# Fitting a minibinder to a DUF1579 domain-containing protein

The site posed a problem of mixed chemistry: strands bearing methionines and aromatic rings lay beside loops rich in aspartate and glutamate. A binder had to cover nonpolar surface while accommodating carboxylates that are costly to strip of water. The target was a DUF1579 domain-containing protein from Pseudomonadota, and the binder was a 76-residue helical miniprotein. Every structure, and every verdict on whether binding rose, fell or held, came from computation rather than measurement.

Target sequence: MTIKAMMAGVALLAMSGTAFAEDSEEIMARLAALEGEWMLLDENGEVTDIVASTFRITASGSTLMERMFPDSPDGYEMLNVYHIDGDRVLMTHYCSAGNQPRLSAISTDEDRLSWEMESITNLSNPGDDHMHQAEFVFHGDDRLTTHWNSMSDGELSDESATFELQRRQ

Starting binder: DEDERERILERIYEYLAENADLIFFFKDEEEVERFAENLVAKLREEGFSDDTIDYIYRIIRVLIKAFKFFGRFRRD

Co-folded model of the target and the binder:
């Protein structure tokens, strides 16, 4: 009786236990699928008439433009602009802070995208407030949770914002 | 009533913007709740319908949190 030891080198690559991974085109495709209008849910999960975000693909398909709270008074509408940069996906945030944090996407699984600031323009003082991190949680095609936090005085703030969104049908 | 809801959303956004400095200093959920109740009382005095007031109460906490988090930079 002879027993042969077999090495499954290719199968071992699949068994490395590495975290879920996506390339920049796959990440951008998940973001592009957000195109449309997204309504804010109240604390009971019921849809409201508040448009929390609109997403529009533009610049010949290279760019996703988000308007946050587009019906708000001047100074409270915000913009996020998304695009590929090589093997990364970047988002630049524009709000009343007047600085422009640029965040890069980190794909942790098929239902989440995390965002961490990698650079910022117009940060006049190092301790000025600015957006720093975000997380998008996808619940199928028509529900989205977004989390946002910021830095104050050079430290991550304990205050954060969370929005529950439903695609307008 | 949809015309009323649209006008009240504009009014709510204006009210939040007018009180952004105060909202920025809220320390806990009780202050958020008190502000929301005061807004509701004010809107009743202005003659908005009960249906509109109930709608406002459902959403105001989320809007206050949005204004607090994103609007604090306007304090300058």
């Amino acid at each position: 009786m002879t027993i042969k030891a077999m090495m499954a080198g290719v199968a071992l690559l699949a068994m490395s236990g590495t975290a879920f991974a996506e390339d920049s085109e796959e990440i951008m495709a998940r973001l592009a699928a957000l195109e449309g209008e997204w309504m804010l849910l109240d604390e009971n999960g019921e849809v409201t008439d508040i448009v929390a975000s609109t997403f529009r693909i533009t610049a010949s398909g290279s760019t996703l433009m988000e308007r946050m709270f587009p019906d708000s008074p001047d100074g409270y509408e915000m913009l996020n602009v998304y695009h590929i940069d090589g093997d990364r996906v970047l988002m630049t945030h524009y709000c009343s802070a007047g600085n422009q944090p640029r965040l890069s996407a980190i794909s942790t699984d098929e239902d989440r995208l995390s965002w961490e600031m990698e650079s910022i323009t117009n940060l006049s003082n190092p301790g000025d407030d600015h957006m720093h991190q975000a997380e998008f949680v996808f619940h199928g095609d028509d529900r989205l949770t977004t989390h946002w936090n910021s830095m104050s005085d050079g430290e991550l703030s304990d205050e954060s914002a969370t929005f529950e969104l439903q695609r307008r049908q | 009533d949809e015309d009323e809801r649209e006008r009240i959303l504009e009014r709510i956004y204006e009210y939040l913007a007018e009180n952004a400095d105060l909202i920025f200093f809220f320390k806990d959920e009780e202050e958020v709740e008190r502000f929301a109740e005061n807004l509701v009382a004010k809107l009743r005095e202005e003659g908005f319908s009960d249906d509109t007031i109930d709608y406002i109460y459902r959403i105001i906490r989320v809007l206050i949190k949005a204004f607090k988090f994103f609007g604090r930079f306007r304090r300058d």

All mutations were in the binder. Each design was built from, and compared with, the best one so far, called the parent sequence.

## 1. Positions 13, 55, 62 and 70

The first design combined p.Tyr13Arg, p.Tyr55Lys, p.Val62Arg and p.Phe70Trp. Binder Tyr13 had touched target Asp71 through Pro73, while the binder's third helix had set Tyr55 against target Asp49, Val62 against target Leu40 and Asp42, and Phe70 against target Met68, Met78, Met131, Trp148 and Phe163.

The modelled interaction became far weaker. No reliable pose emerged, so contacts could not explain the loss.

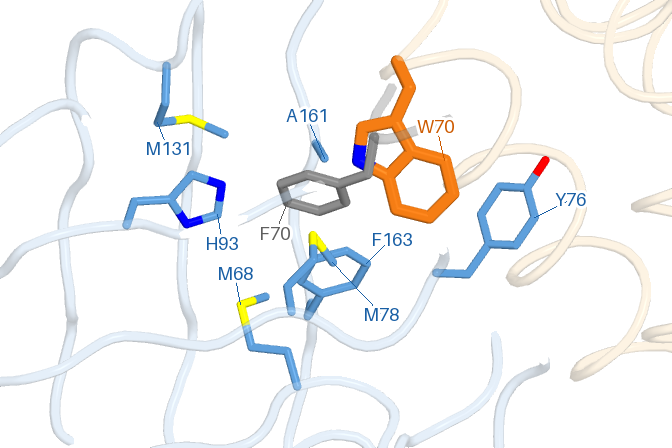
The p.Phe70Trp variant is laid onto the parent's pose, with the old side chain gray, the new one orange, and target residues including Met68, Met78 and Phe163 blue. Throughout, dashed lines are the polar contacts of just the one model drawn; the text counts only contacts that most of the models share.

## 2. Positions 68 and 73

Next came p.Lys68Glu and p.Phe73Tyr. The lysine had formed a salt bridge with target Glu159, and the phenylalanine had rested on target Cys95, Ala97 and Asp129.

Predicted binding was essentially unchanged, and the parent sequence stayed. Binder Glu68 found no lasting partner and Tyr73 retained only target Asp129, suggesting that the salt bridge was dispensable.

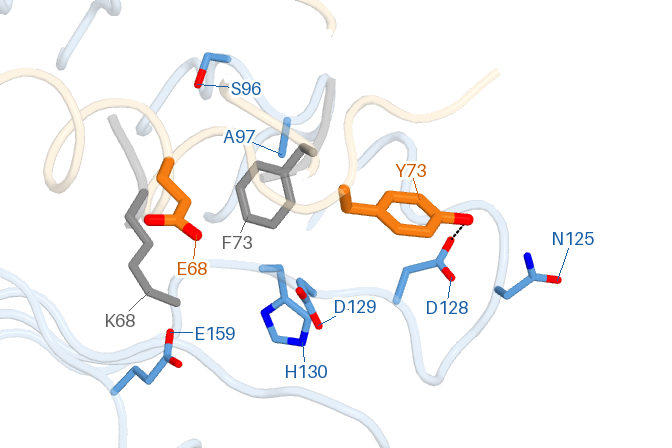
Mutations p.Phe73Tyr and p.Lys68Glu appear with target Ala97, Asp129 and Glu159.

## 3. Positions 62 and 71

This design paired p.Val62Tyr with p.Gly71Arg. The valine had sat against target Leu40 and Asp42, whereas the glycine had no regular partner.

The pair was computed to be unfavorable, and the binder could not be placed with confidence. Tyrosine may have been too bulky for the valine's space, though the arginine could also have been responsible.

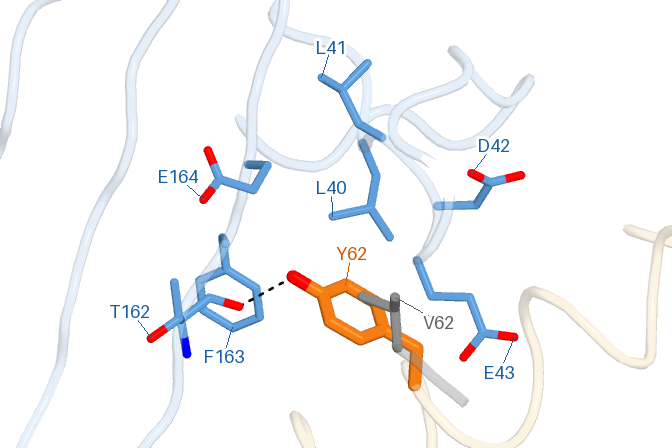
Mutation p.Val62Tyr is shown with target Leu40, Asp42 and Phe163.

## 4. Positions 6 and 74

Mutation p.Glu6Arg changed a residue without steady target contact, while p.Arg74His replaced one that had hydrogen-bonded to target Tyr76 and touched Ser96.

The modelled interaction grew stronger, and both mutations entered the parent sequence. Binder His74 lay against target Gly75, Tyr76 and Ser96, hydrogen-bonding to the Gly75 backbone. A compact ring may have suited this loop. Binder Arg6 gained no partner but could have helped through longer-range attraction to the acidic target.

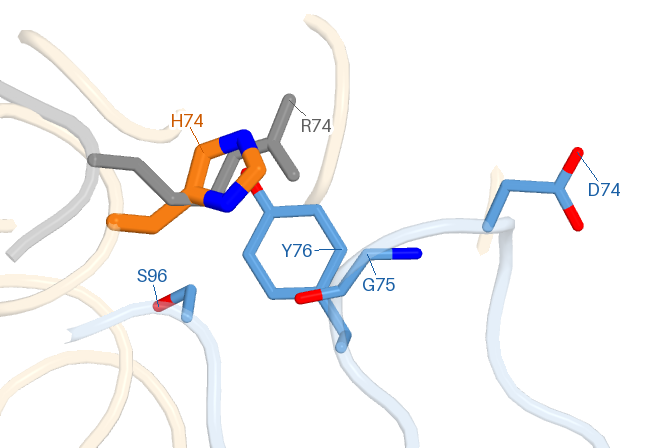
Target Gly75, Tyr76 and Ser96 are drawn around p.Arg74His.

## 5. Positions 59, 65, 69 and 70

The third helix received p.Ile59Tyr, p.Lys65Tyr, p.Phe69Val and p.Phe70Leu. The isoleucine had touched target Thr48 and Ile50, the lysine had paired with target Glu43, and both phenylalanines had covered strand residues including target Met131 and Trp148.

Computed binding fell sharply, leaving no trustworthy pose. Shrinking both rings plausibly uncovered nonpolar surface, but no mutation was tested alone.

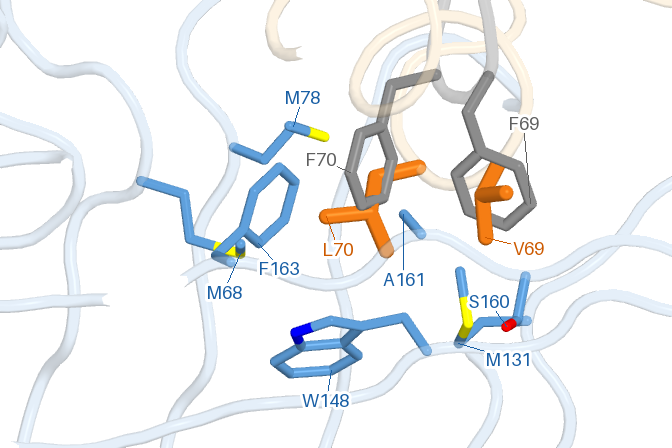
Mutations p.Phe70Leu and p.Phe69Val appear with target Met78, Met131 and Trp148.

## 6. Positions 58 and 74

Here p.Arg58Glu accompanied the reversion p.His74Arg. Binder Arg58 had formed salt bridges with target Asp42 and Glu46, and the histidine had bonded to the target Gly75 backbone.

The modelled interaction weakened. Binder Glu58 still touched target Asp42 but lay near the like charge of target Glu43, and the restored arginine reached only target Ser96. Repulsion and the lost hydrogen bond were both plausible causes.

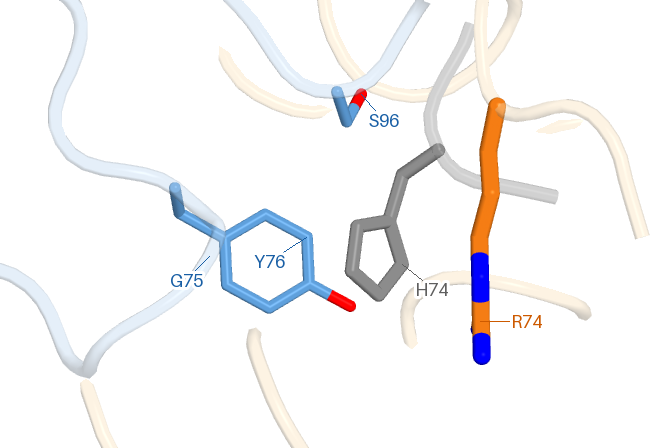
Mutation p.His74Arg is shown beside target Gly75, Tyr76 and Ser96.

## 7. Positions 13 and 73

Mutations p.Tyr13Asn and p.Phe73Tyr were made together. Binder Tyr13 had lain along target Asp71 through Pro73, and binder Phe73 against target Cys95, Ala97, Asp129, Met131 and Ser150.

The change was computed to be neutral and was not kept. Asparagine retained target Pro73, and the new tyrosine only grazed target Asp129. Fresh contacts from binder Leu16 and Phe24 to target Tyr76 may have offset the losses.

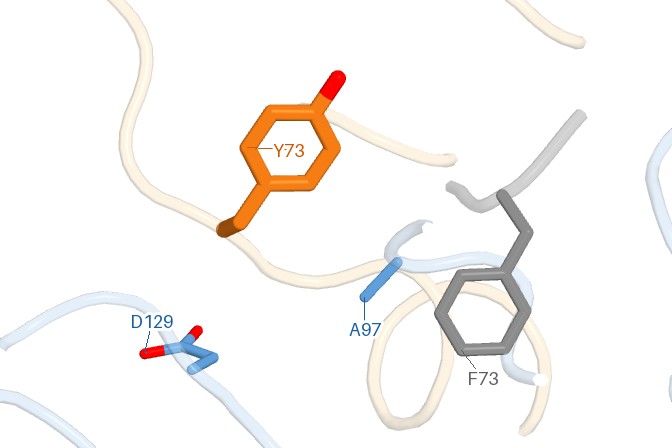
Mutation p.Phe73Tyr appears with target Ala97 and Asp129, with the old binder laid onto the new pose.

## 8. Positions 13 and 73 again

This time p.Tyr13Lys joined p.Phe73Tyr, replacing the same rings beside target Pro73 and Asp129, respectively.

Predicted binding declined. The lysine merely brushed target Asp71 and Pro73, the tyrosine scarcely reached target Ala97, and binder His74 lost its hydrogen bond. Only position 13 differed from design 7, so lysine apparently suited it less than asparagine, despite the nearby carboxylate.

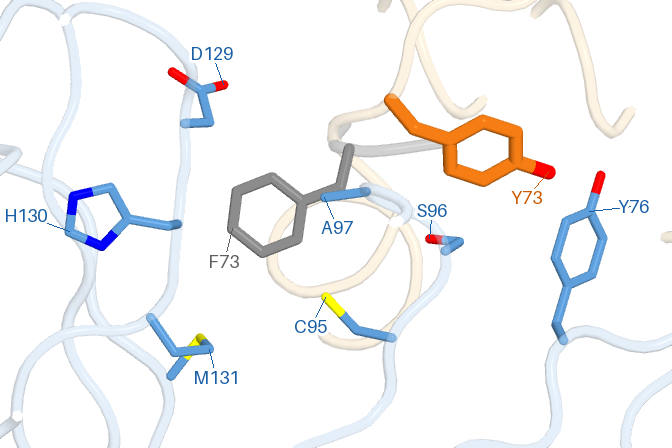
Target Cys95, Ala97 and Asp129 are drawn around p.Phe73Tyr.

## 9. Positions 9 and 58

The design carried p.Leu9Val and p.Arg58His. The leucine had touched target Asp49, and the arginine had paired with target Asp42 and Glu46.

The combination was computed to be favorable and became the parent sequence. Binder Val9 met target Asp49 and Ile50, while binder His58 lay against target Asp42 and Glu43, hydrogen-bonding to the latter. Shorter side chains may have allowed a closer fit, since binder Leu63 also reached target Leu40.

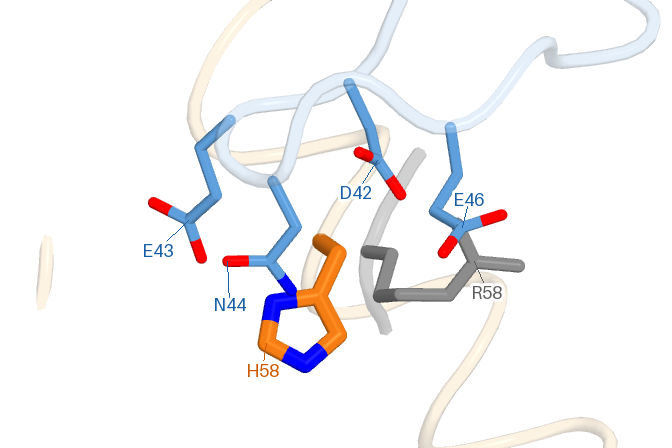
Mutation p.Arg58His is shown with target Asp42, Glu43 and Glu46.

## 10. Positions 28, 62 and 75

Of the residues changed by p.Asp28Thr, p.Val62Ala and p.Arg75Lys, only the valine had steadily touched the target, at Leu40, Asp42 and Glu43.

A weaker modelled interaction resulted. Alanine kept only target Asp42, and the other new residues stayed clear of the interface. Lost packing over target Leu40 was a likely cost.

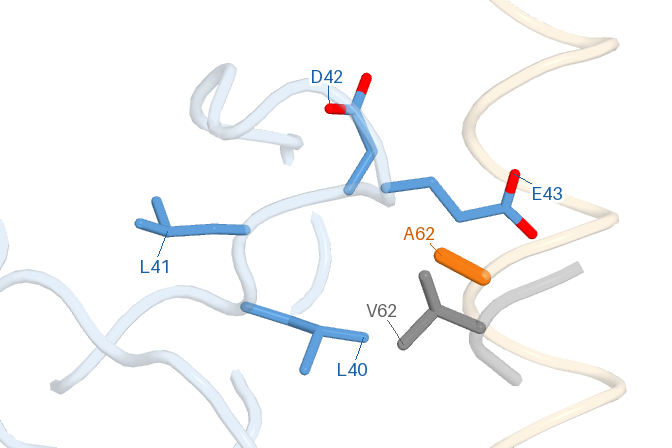
Mutation p.Val62Ala appears with target Leu40, Asp42 and Glu43.

## 11. Positions 58, 69 and 70

This design introduced p.His58Tyr, p.Phe69Trp and p.Phe70Leu. The histidine had bonded to target Glu43. Binder Phe69 had spanned target Trp148 through Ser150 and Glu159 through Ala161, and binder Phe70 had met target Met68, Met78, His93, Trp148 and Phe163.

The set was computed to be strongly unfavorable. Tyrosine kept only target Asp42, tryptophan target Ser160 and Ala161, and leucine target Met78. Neither phenylalanine's replacement reached target Trp148, which may have accounted for part of the loss.

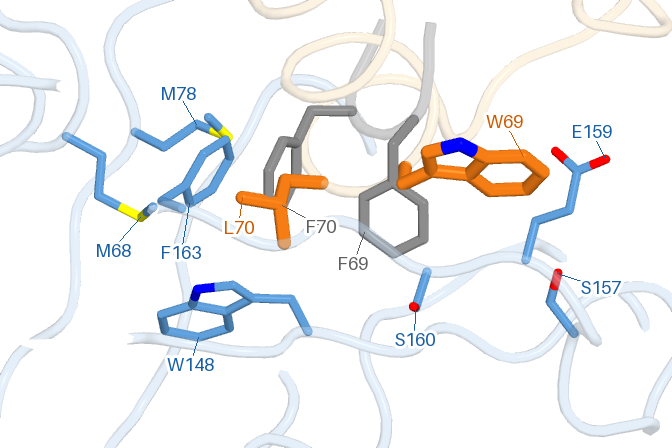
Mutations p.Phe69Trp and p.Phe70Leu are shown with target Met78, Trp148 and Ser160.

## 12. Positions 62 and 75

Mutations p.Val62Ala and p.Arg75Lys returned with binder Asp28 intact. The valine had covered target Leu40, Asp42 and Glu43, and the arginine had no stable partner.

Again the modelled interaction weakened. Alanine hardly reached target Leu40, and lysine skimmed target Ser96. The loss therefore did not require p.Asp28Thr, and an undersized residue 62 remained the likelier explanation.

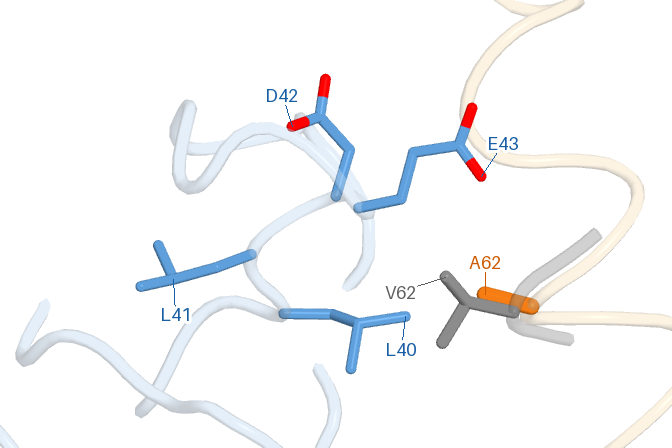
Target Leu40 through Glu43 are drawn beside p.Val62Ala.

## 13. Positions 9 and 58 again

Mutation p.Val9Ile enlarged a residue touching target Asp49 and Ile50, and p.His58Glu replaced the hydrogen-bond partner of target Glu43.

Computed binding dropped. Isoleucine kept the valine's partners, but glutamate touched only target Asp42, and binder Arg5 lost its salt bridge to target Asp49. As in design 6, a carboxylate probably sat poorly against the acidic loop.

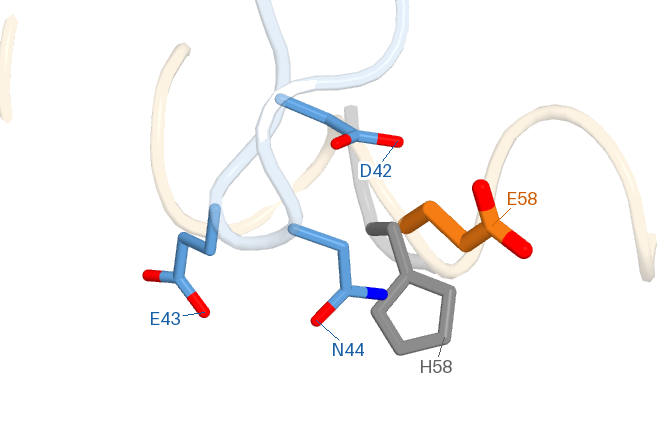
Mutation p.His58Glu appears with target Asp42, Glu43 and Asn44.

## 14. Positions 5, 61, 66 and 69

The mutations were p.Arg5Lys, p.Arg61His, p.Ala66Arg and p.Phe69Tyr. The arginines had paired with target Asp49 and Glu43, respectively. The alanine had touched the target's own Phe69 and Phe163, and binder Phe69 had covered target Trp148 and its neighbors.

The modelled interaction became much weaker. Both salt bridges vanished, and binder Tyr69 left target Trp148. New hydrogen bonds from binder Arg66 and Tyr69 to the target backbone at Thr162 and Ala161 apparently could not compensate.

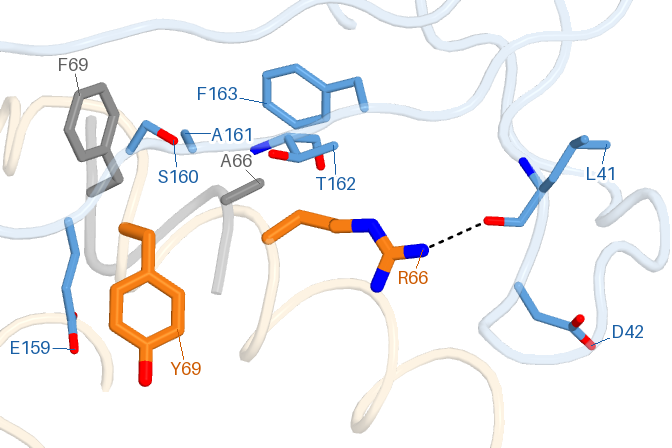
Mutations p.Phe69Tyr and p.Ala66Arg are shown with target Ala161, Thr162 and Phe163.

## 15. Positions 23, 45 and 70

Here p.Ile23Val and p.Glu45Arg, both at positions without steady target contact, accompanied p.Phe70Leu. The phenylalanine had sat among target Met68, Met78, His93, Trp148 and Phe163.

Predicted binding strengthened, and all three were carried forward. The pose shifted, placing binder Leu70 against target Phe69, Tyr76 and Met78, while the other new residues remained unengaged. Binder Phe69 gained target Met78, and binder Lys65 bonded to the target Thr162 backbone. Leucine may have permitted this reseating. Unlike designs 5 and 11, this one kept the neighboring phenylalanine.

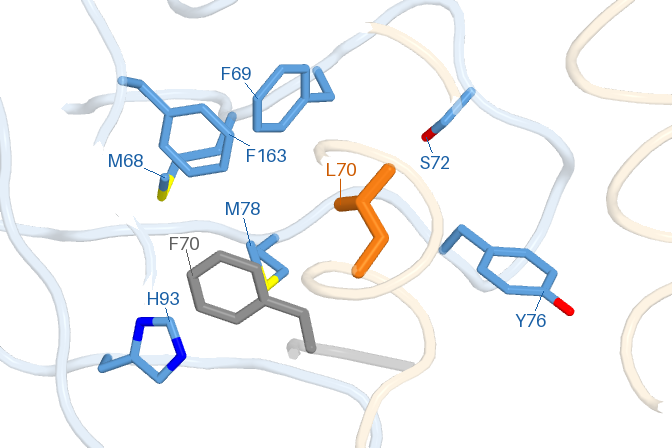
Target Phe69, Tyr76 and Met78 are drawn around p.Phe70Leu.

## 16. Positions 65, 69 and 74

This design combined p.Lys65Gln, p.Phe69Met and p.His74Asp. The lysine had engaged target Thr162 and Phe163, and the phenylalanine target Met78, Met131, Trp148, Ala161 and Phe163. The histidine had hydrogen-bonded to target Gly75 and Ser96.

The computed effect was markedly unfavorable. In a shifted pose, methionine held only target Ala161, while glutamine and aspartate made glancing contacts. Lost aromatic packing and lost hydrogen bonds probably both contributed.

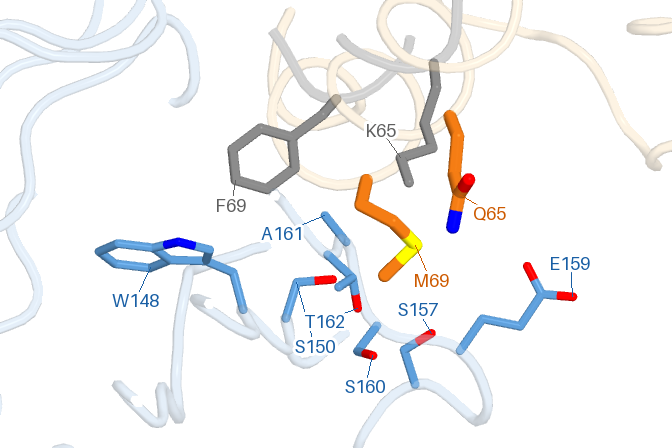
Mutations p.Phe69Met and p.Lys65Gln appear with target Trp148, Ala161 and Thr162.

## 17. Positions 6, 10, 74 and 75

Mutations p.Arg6Lys, p.Glu10Leu, p.His74Tyr and p.Arg75Lys came together. Binder Arg6 had grazed target Asp71, and binder Glu10 had held a like charge near it. The histidine had engaged target Gly75, Tyr76 and Ser96, while binder Arg75 had no regular partner.

The modelled interaction got stronger, and the mutations were kept. Binder Lys6 formed a salt bridge with target Asp71, and binder Leu10 rested against that aspartate. The tyrosine touched target Tyr76 and Ser96 without the histidine's hydrogen bonds, and binder Lys75 stayed free. Trading repulsion for attraction at target Asp71 was a plausible source of the gain.

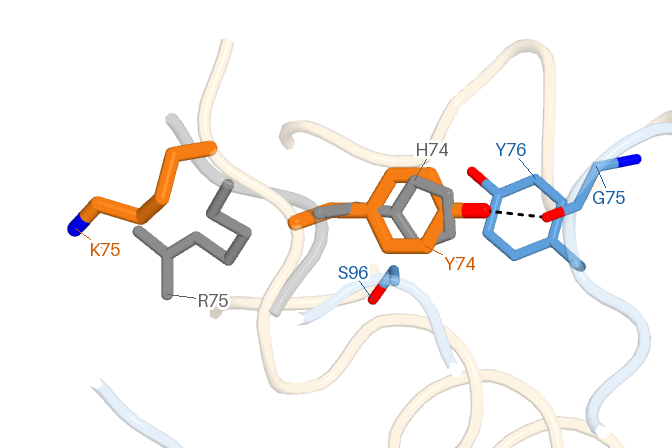
Mutations p.His74Tyr and p.Arg75Lys are shown with target Gly75, Tyr76 and Ser96.

## What the predictions favored

Design 17 was the best overall, with a confidently modelled interface and a predicted interaction far stronger than at the start.

Final binder: DEDERKRIVLRIYEYLAENADLVFFFKDEEEVERFAENLVAKLRREGFSDDTIDYIYHIIRVLIKAFKFLGRFYKD

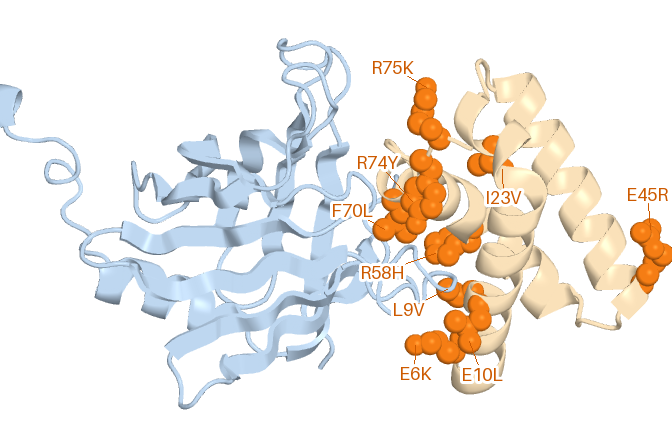
The final complex shows the target in pale blue and the binder in pale orange, with side chains that differ from the start as orange spheres.

Because mutations came in groups, each preference remained an inference. The predictions favored a nonpolar center on the binder's third helix, with Phe69 over target Met78, Met131, Trp148 and Phe163, Leu70 beside it, and a small Ala66. Every design that replaced binder Phe69 fared far worse. Valine suited binder position 62, over target Leu40, where designs with smaller, bulkier or charged residues all lost ground.

Around that center, the predictions favored histidine at binder position 58 against the target's Asp42 loop, Lys65 reaching the target backbone, and a histidine or tyrosine ring at 74 beside target Tyr76. Near target Asp71, they favored lysine at binder position 6 and an uncharged residue at 10. They disfavored carboxylates facing the acidic loops, particularly at binder position 58, and positive charge added at the expense of packing residues such as binder Tyr13, Val62 and Ala66.